Interviewer: The starting design is an antibody Fv, numbered sequentially along each chain: VH: QVQLQESGPGLVKPSETLSLTCTVSGFPIGKRNWHWVRQAPGKGLEWLGVITEKGKINYNTPFTSRLTISVDTSKNQFSLKLSSVTAADTAVYYCARTESFYFVHWGQGTLVTVSS VL: EIVLTQSPDFQSVTPKEKVTITCRASQSIDLYLHWYQQKPDQSPKLLIKHAKTLESGIPSRFSGSGSGTDFTLTINSLEAEDAATYYCQQSYELPLTFGQGTKLEIK

Its target is an ABM domain-containing protein from Streptomyces, or possibly one domain of it: MSLQMVRFRADGGTAAEVRSQLARVFAALHAASPQGVVYTAYSSESGQDFILALKREEAAENPLVGLPQAAQLRDLISRAVGAPVPPAPFTVVGSYNS

Predicted structure:
């Protein structure tokens, strides 16, 4: 199980565009129904800070790479930041489940 | 259909300023990332810089002191000025558009020769 | 900055043969590697984005593979019109960088 995360800030109107584009990404993921992945989008209380997290089983392909809606999201994020925002890999250092 | 067209002088004297304009048609310039890229004769491609719809500008490090990129949204144009040119700045100059920083549209390119 | 090294620099090829071109990155760039074709006196043309995704309108004889540091562009059954110079480009970080190019000529 791997984790990749994208973190960024988007101002007012751009944040609204990001949320709209995320809705299109999730609609496309639900339609494609890829297996072995968990994709979660978080926003801060202000609505301007975002964390996008993709967990994948070892054998699962990245469902976002070939998805036009995800490419549009990546473009929107890079325009908001003014540079590429590549997903960063993370390693589990601990977990707790109740 | 999106089209990009470079214009400007093809000959510039050493120590002067190279100035080019990219005219964009078929797409509003305020919606994407716009770049300048150059290619010296017989050589590879070199990225110069970008201006984004939010007005953020990033230059390739060797050019930060000499390069200015600007945009005129009313004319749907963006421009490049490179000061203090030498023969090493002789190249074909391209304007280009990216999606997520891969290049989807390129101008035709214009050769600029730096010579006395 | 991220250096992209292509191999070979030049290749003379016969039509209908399979051709492979490699691009090696100086650090991991995940899938943020793209391929372009440039014919003489023309601007570059996007072929493949994100290492493996064929751009719309590009013939299916072109394909890409790899991730991390090692990437390959493949032309299955080369056609005469494929004589060109090919470049890889990374979009992992600024500055954006290109490989030095691979020139393909027809025998």
């Amino acid at each position: 199980m791997s984790l990749q995360m994208v973190r960024f800030r988007a101002d007012g109107g751009t944040a609204a565009e990001v949320r709209s584009q995320l809705a299109r990404v999730f609609a496309a993921l639900h339609a494609a129904s890829p297996q072995g992945v968990v994709y979660t989008a978080y926003s801060s209380e202000s609505g301007q800070d975002f964390i996008l997290a993709l967990k994948r089983e070892e054998a699962a392909e990245n469902p976002l790479v070939g998805l036009p809606q995800a490419a549009q999201l990546r473009d929107l994020i890079s325009r908001a930041v003014g540079a590429p925002v590549p997903p960063a890999p993370f390693t589990v250092v601990g977990s707790y489940n109740s | 259909q999106v089209q990009l067209q470079e214009s400007g002088p093809g000959l510039v004297k050493p120590s002067e300023t190279l100035s080019l304009t990219c005219t964009v048609s078929g797409f509003p310039i305020g919606k994407r990332n716009w770049h300048w890229v150059r290619q010296a004769p017989g050589k590879g491609l070199e990225w110069l810089g970008v201006i984004t719809e939010k007005g953020k500008i990033n230059y390739n490090t060797p050019f930060t002191s000499r390069l200015t990129i600007s945009v005129d949204t009313s004319k749907n144009q963006f421009s490049l000025k490179l000061s203090s040119v030498t023969a090493a700045d002789t190249a074909v100059y391209y304007c280009a558009r990216t999606e997520s920083f891969y290049f989807v549209h390129w101008g035709q390119g214009t050769l600029v020769t730096v010579s006395s | 900055e991220i250096v992209l090294t292509q191999s070979p620099d030049f290749q003379s090829v016969t039509p209908k043969e399979k051709v492979t071109i490699t691009c090696r990155a100086s650090q991991s760039i995940d899938l943020y590697l793209h391929w372009y074709q440039q014919k003489p006196d023309q601007s570059p043309k996007l072929l493949i984005k994100h290492a493996k995704t064929l751009e719309s309108g590009i013939p299916s004889r072109f394909s890409g593979s790899g991730s991390g540091t090692d990437f390959t562009l493949t032309i299955n059954s080369l056609e005469a019109e494929d004589a060109a110079t090919y470049y890889c480009q990374q979009s992992y970080e600024l500055p954006l960088t290109f490989g030095q190019g691979t020139k393909l000529e027809i025998k």

How does the antibody sit?

Designer: The heavy-chain loops meet a helical stretch of the target around D75, S78 and R79, and the following loop at G82 to P84. The light chain lies against target P84, P86 and P87 and reaches V65. All structures and outcomes here are computed rather than measured, so experiments could show something different.

Interviewer: The first trial is heavy-chain F101→Y, in CDR-H3, where phenylalanine rests against target S78, A83 and P84. What happens?

Designer: It is predicted to be neutral, so the starting design remains the template, the best design so far. Tyrosine keeps that packing and adds a hydrogen bond to the backbone of target A83, while light-chain Y32 loses touch with target P86. The shared aromatic ring seems to matter more than the hydroxyl.

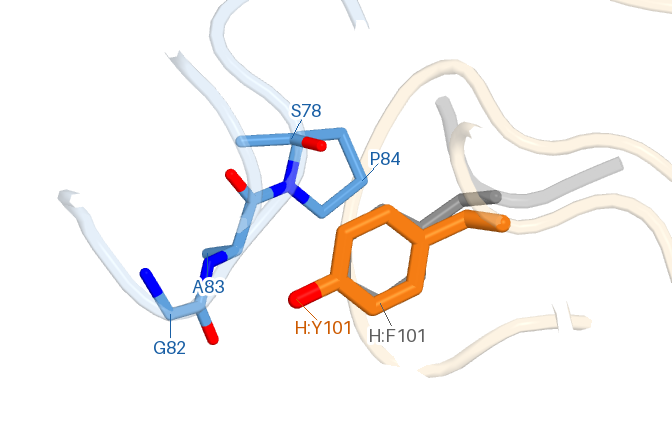
Heavy-chain F101→Y, with the old side chain gray, the new one orange, and target S78, G82, A83 and P84 blue. Each close-up shows one of several predicted models, with close polar atoms joined by dashes; some don't hold up in repeat predictions, and the text doesn't count them.

Interviewer: Light-chain L94, in CDR-L3, leans on target P84. How does L94→M fare?

Designer: It ranks about level with the template and is not kept. Methionine covers the same proline, though light-chain Y32 again leaves target P86. Either hydrophobic side chain apparently serves.

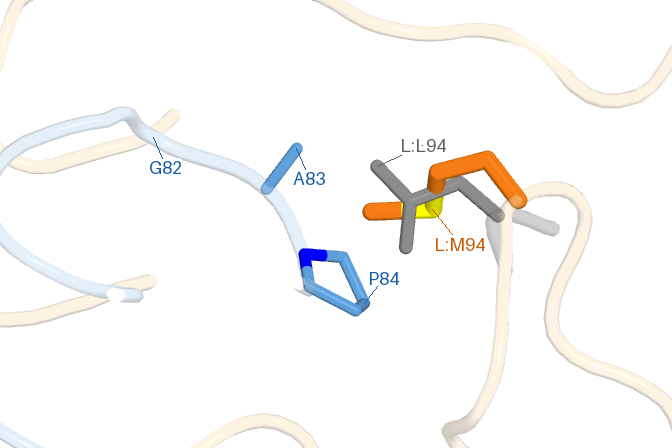
Light-chain L94→M beside target G82, A83 and P84.

Interviewer: Heavy-chain R32, in CDR-H1, forms a salt bridge with target D75 and lies against target R79, another positive residue. What about R32→N?

Designer: That is predicted to improve binding, and the variant becomes the template. Asparagine has no steady target contact, and the pose shifts. Heavy-chain K54 gains a salt bridge with target D11 and light-chain Y92 reaches target P87, while some contacts with target Q4, D75 and R79 disappear. Relieving repulsion from R79 probably outweighs losing the old salt bridge.

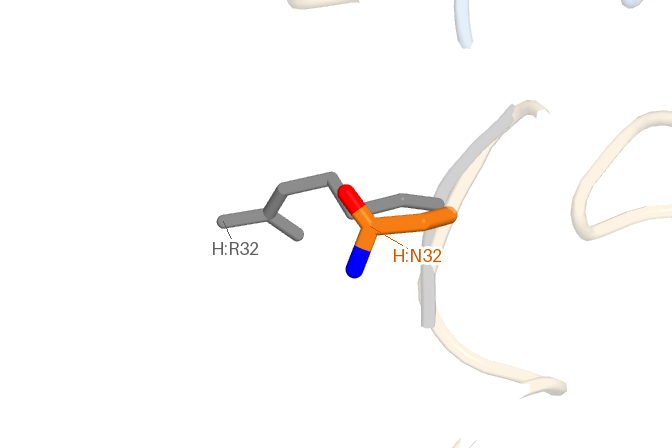
Heavy-chain R32→N, with the old binder superimposed on the new pose.

Interviewer: In CDR-H2, heavy-chain T52 sits against target G82. What does T52→N do?

Designer: Computed binding goes down, so threonine stays. Asparagine hydrogen-bonds to the backbone of target R79 in place of the packing on G82, and the pose moves. Threonine's compact, partly nonpolar side chain may fit better against a glycine, where the main chain is exposed.

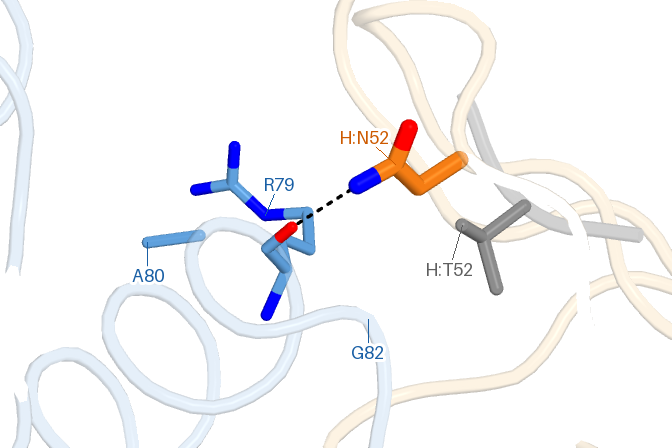
Heavy-chain T52→N with target R79, A80 and G82.

Interviewer: Light-chain L31, in CDR-L1, only grazes target G66 in this template. And L31→T?

Designer: The ranking hardly moves, and leucine is retained. Threonine makes no lasting contact with the target, so there is probably little to lose or gain by this exchange.

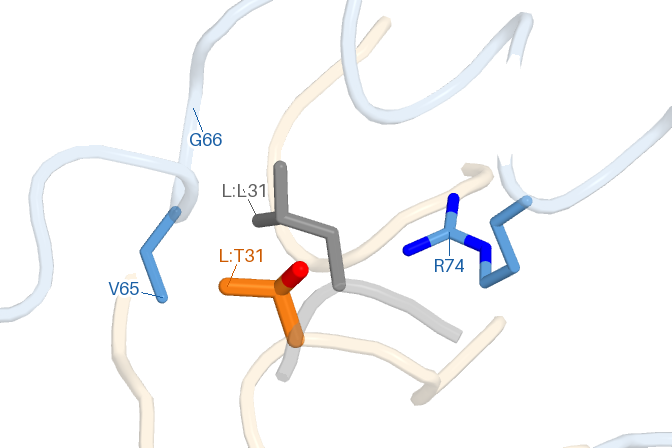
Light-chain L31→T near target V65, G66 and R74.

Interviewer: Light-chain Y92, in CDR-L3, lies against target R74, P86 and P87, and its backbone hydrogen-bonds to R74. What comes of Y92→N?

Designer: Predicted binding is about the same, and the template stands. Asparagine only brushes target R74, P84 and P86, while heavy-chain E53 regains packing against target R79. The contacts do not clearly explain why losing the ring costs so little.

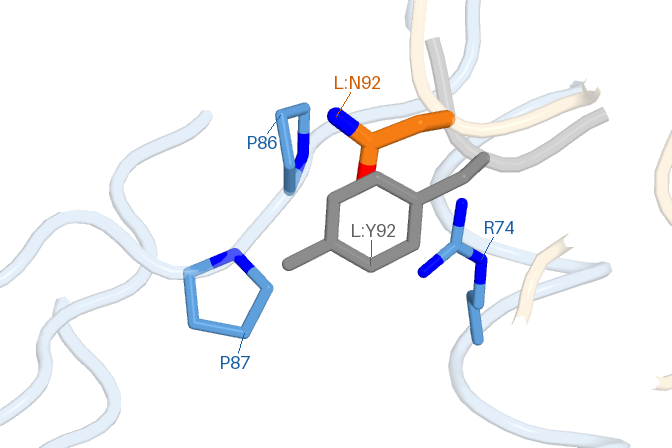
Light-chain Y92→N with target R74, P86 and P87.

Interviewer: Light-chain D30, in CDR-L1, now touches target V65. How does D30→Q compare?

Designer: It ranks higher and is carried forward alongside heavy-chain N32. Glutamine hydrogen-bonds to the backbone of target P87, and the antibody resettles. Heavy-chain N33 meets target R79, light-chain Y32 meets target P86, and heavy-chain S100 trades packing on target D75 for a hydrogen bond from its own backbone. Heavy-chain T52 and K54 let go of target G82 and D11, respectively. Glutamine's longer reach and ability to donate a hydrogen bond may be responsible, though the rearrangement makes that uncertain.

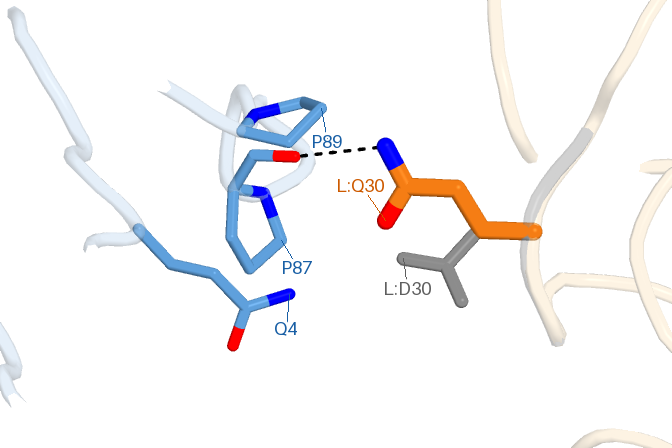
Light-chain D30→Q with target Q4, P87 and P89, the old binder overlaid on the new pose.

Interviewer: Heavy-chain S100, in CDR-H3, is hydrogen-bonded to target D75. What is the effect of S100→R?

Designer: The variant is predicted to bind more weakly and is set aside. Arginine lies against target R74 and D75 without serine's hydrogen bonds, and heavy-chain N33 loses target R79. The missing bonds are a likely cause, perhaps compounded by placing a positive charge near R74.

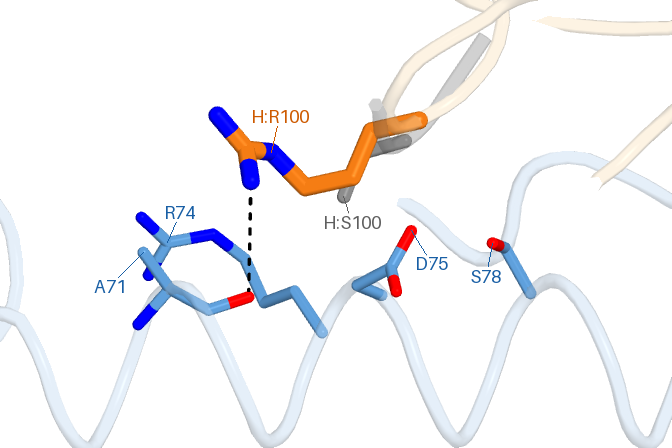
Heavy-chain S100→R among target A71, R74, D75 and S78.

Interviewer: Heavy-chain N32 has just a glancing contact with target R79. What if the mutation is N32→F?

Designer: It comes out neutral in the predictions, and asparagine remains. Phenylalanine also merely skims R79. That such different uncharged residues rank alike suggests the earlier gain comes from removing arginine.

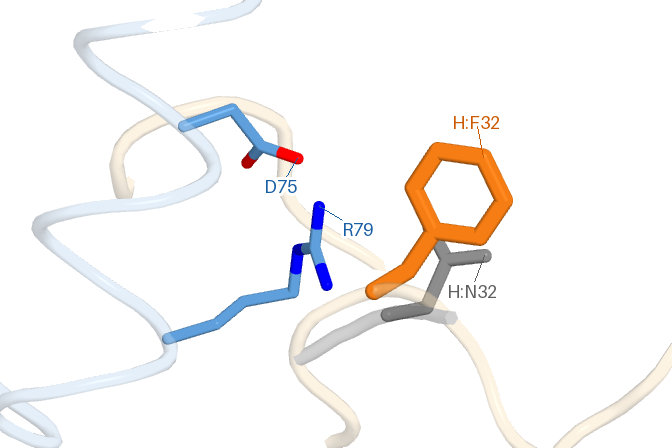
Heavy-chain N32→F near target D75 and R79.

Interviewer: Heavy-chain F101 now covers target S78, G82, A83 and P84. What follows from F101→D?

Designer: It ranks far lower, and the template is unchanged. The antibody cannot be placed reliably on the target, so there are no new contacts to describe. A short, charged side chain presumably cannot replace the ring's broad packing and is costly to bury.

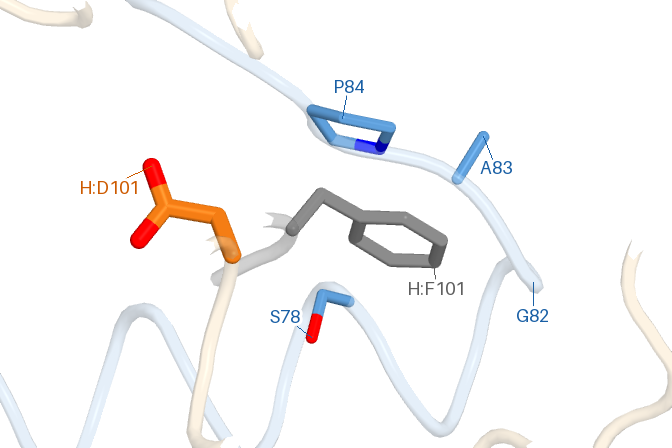
Heavy-chain F101→D with target S78, G82, A83 and P84.

Interviewer: Back at heavy-chain S100, with its hydrogen bonds to target D75, how about S100→F?

Designer: This is predicted to impair binding, so serine stays. Phenylalanine presses against target A71, R74 and D75, but the hydrogen bonds are gone. Since an uncharged ring and arginine both rank lower, the common problem is probably bulk or lost hydrogen bonding.

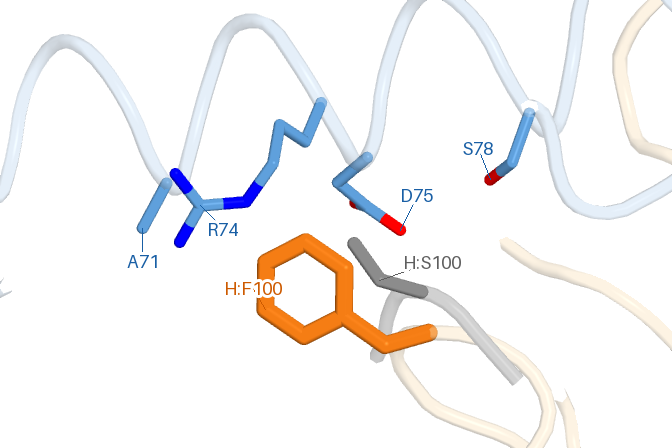
Heavy-chain S100→F among target A71, R74, D75 and S78.

Interviewer: In the current template, light-chain Y92 rests on target P86. Where does Y92→V rank?

Designer: Roughly level, so it is not adopted. Valine keeps the contact with P86. Together with the asparagine trial, this suggests the position does not need an aromatic ring.

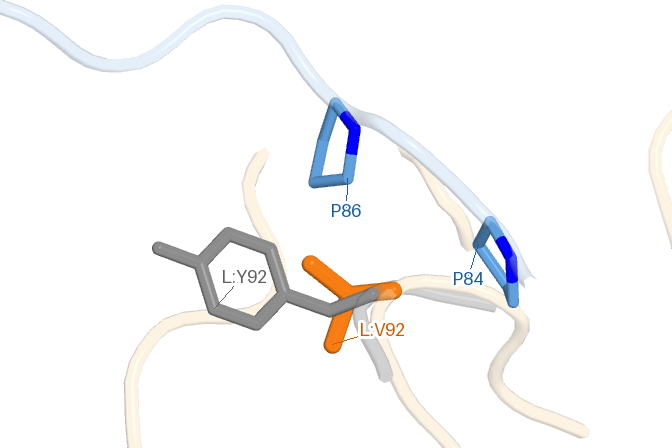
Light-chain Y92→V beside target P84 and P86.

Interviewer: Its neighbor, light-chain S91, makes only faint contact with target P84. What does S91→V give?

Designer: The mutation is predicted to be deleterious and is dropped. Valine's contact with P84 is just as faint, so the target contacts offer no explanation. A branched, nonpolar side chain might disturb the antibody's own loops.

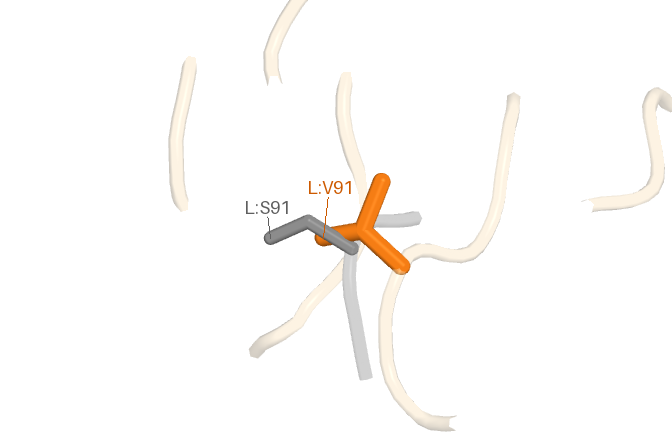
Light-chain S91→V in close-up.

Interviewer: Heavy-chain K31, in CDR-H1, is just within reach of target R79. What about reversing its charge with K31→D?

Designer: Computed binding is essentially unchanged, and lysine stays. Aspartate forms no salt bridge and still only grazes R79, while heavy-chain S100 gains packing against target D75. The position may be too peripheral for its charge to count.

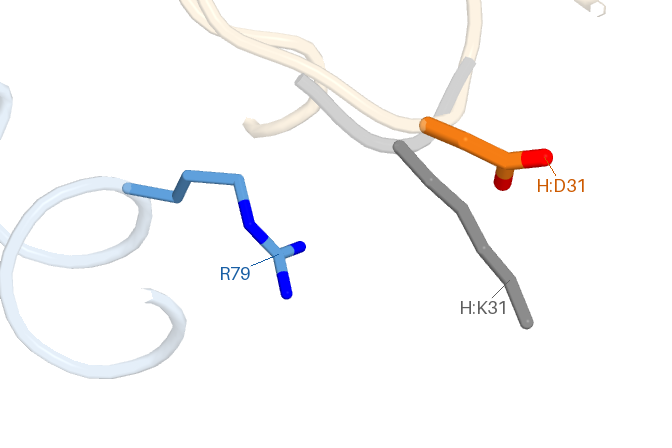
Heavy-chain K31→D near target R79.

Interviewer: And heavy-chain F101→W, where phenylalanine lies across target S78, G82, A83 and P84?

Designer: The variant is predicted to bind more tightly and becomes the template. Tryptophan keeps that packing and adds a hydrogen bond to target S78. As the pose adjusts, heavy-chain T52 returns to target G82, and heavy-chain K56 bonds to the backbone of target V81. Heavy-chain S100 exchanges its backbone-mediated bonds with target D75 for a side-chain one, and heavy-chain N33 leaves target R79. The larger ring probably fills this patch better, with its NH suitably placed for S78.

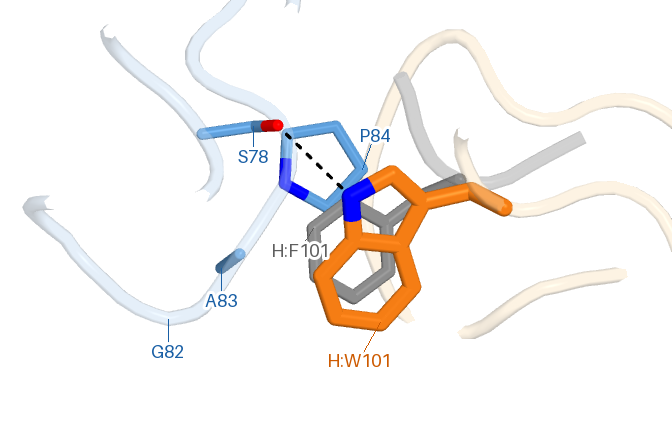
Heavy-chain F101→W with target S78, G82, A83 and P84.

Interviewer: Which design ranks best overall?

Designer: The one carrying heavy-chain R32→N and F101→W with light-chain D30→Q. It ranks far higher than the start, and its interface is predicted with confidence. Its sequence is: VH: QVQLQESGPGLVKPSETLSLTCTVSGFPIGKNNWHWVRQAPGKGLEWLGVITEKGKINYNTPFTSRLTISVDTSKNQFSLKLSSVTAADTAVYYCARTESWYFVHWGQGTLVTVSS VL: EIVLTQSPDFQSVTPKEKVTITCRASQSIQLYLHWYQQKPDQSPKLLIKHAKTLESGIPSRFSGSGSGTDFTLTINSLEAEDAATYYCQQSYELPLTFGQGTKLEIK

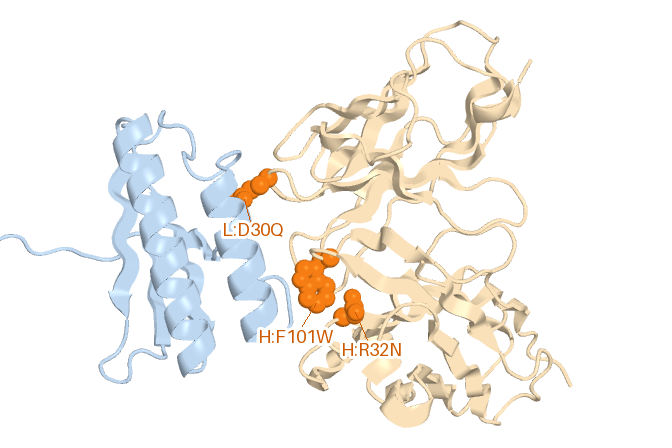
The whole final complex, with the target pale blue, the binder pale orange, and side chains that differ from the start as orange spheres.

Interviewer: So what does this target want from a binder?

Designer: Above all, the predictions favor a large aromatic residue at heavy-chain 101, spanning target S78 and G82 to P84, with tryptophan ahead of phenylalanine and tyrosine. Beside it, they favor a small hydrogen-bonding serine at heavy-chain 100, facing target D75.

In CDR-H2, threonine is preferred to asparagine at heavy-chain 52, against target G82. Heavy-chain E53 pairs with target R79, and heavy-chain K56 and N58 bond to the target backbone at V81 and G82, although no trial tests those side chains.

Glutamine is favored over aspartate at light-chain 30. It ends up against target V65, so its earlier bond to target P87 may not be essential. Light-chain 92 and 94 cover the target's proline-rich loop and tolerate the substitutions tried, as do the residues at 31 in both antibody chains.

The predictions argue most strongly against aspartate at heavy-chain 101. They also disfavor bulk at heavy-chain 100, valine at light-chain 91, and arginine at heavy-chain 32, where an uncharged residue appears to be a better neighbor for target R79.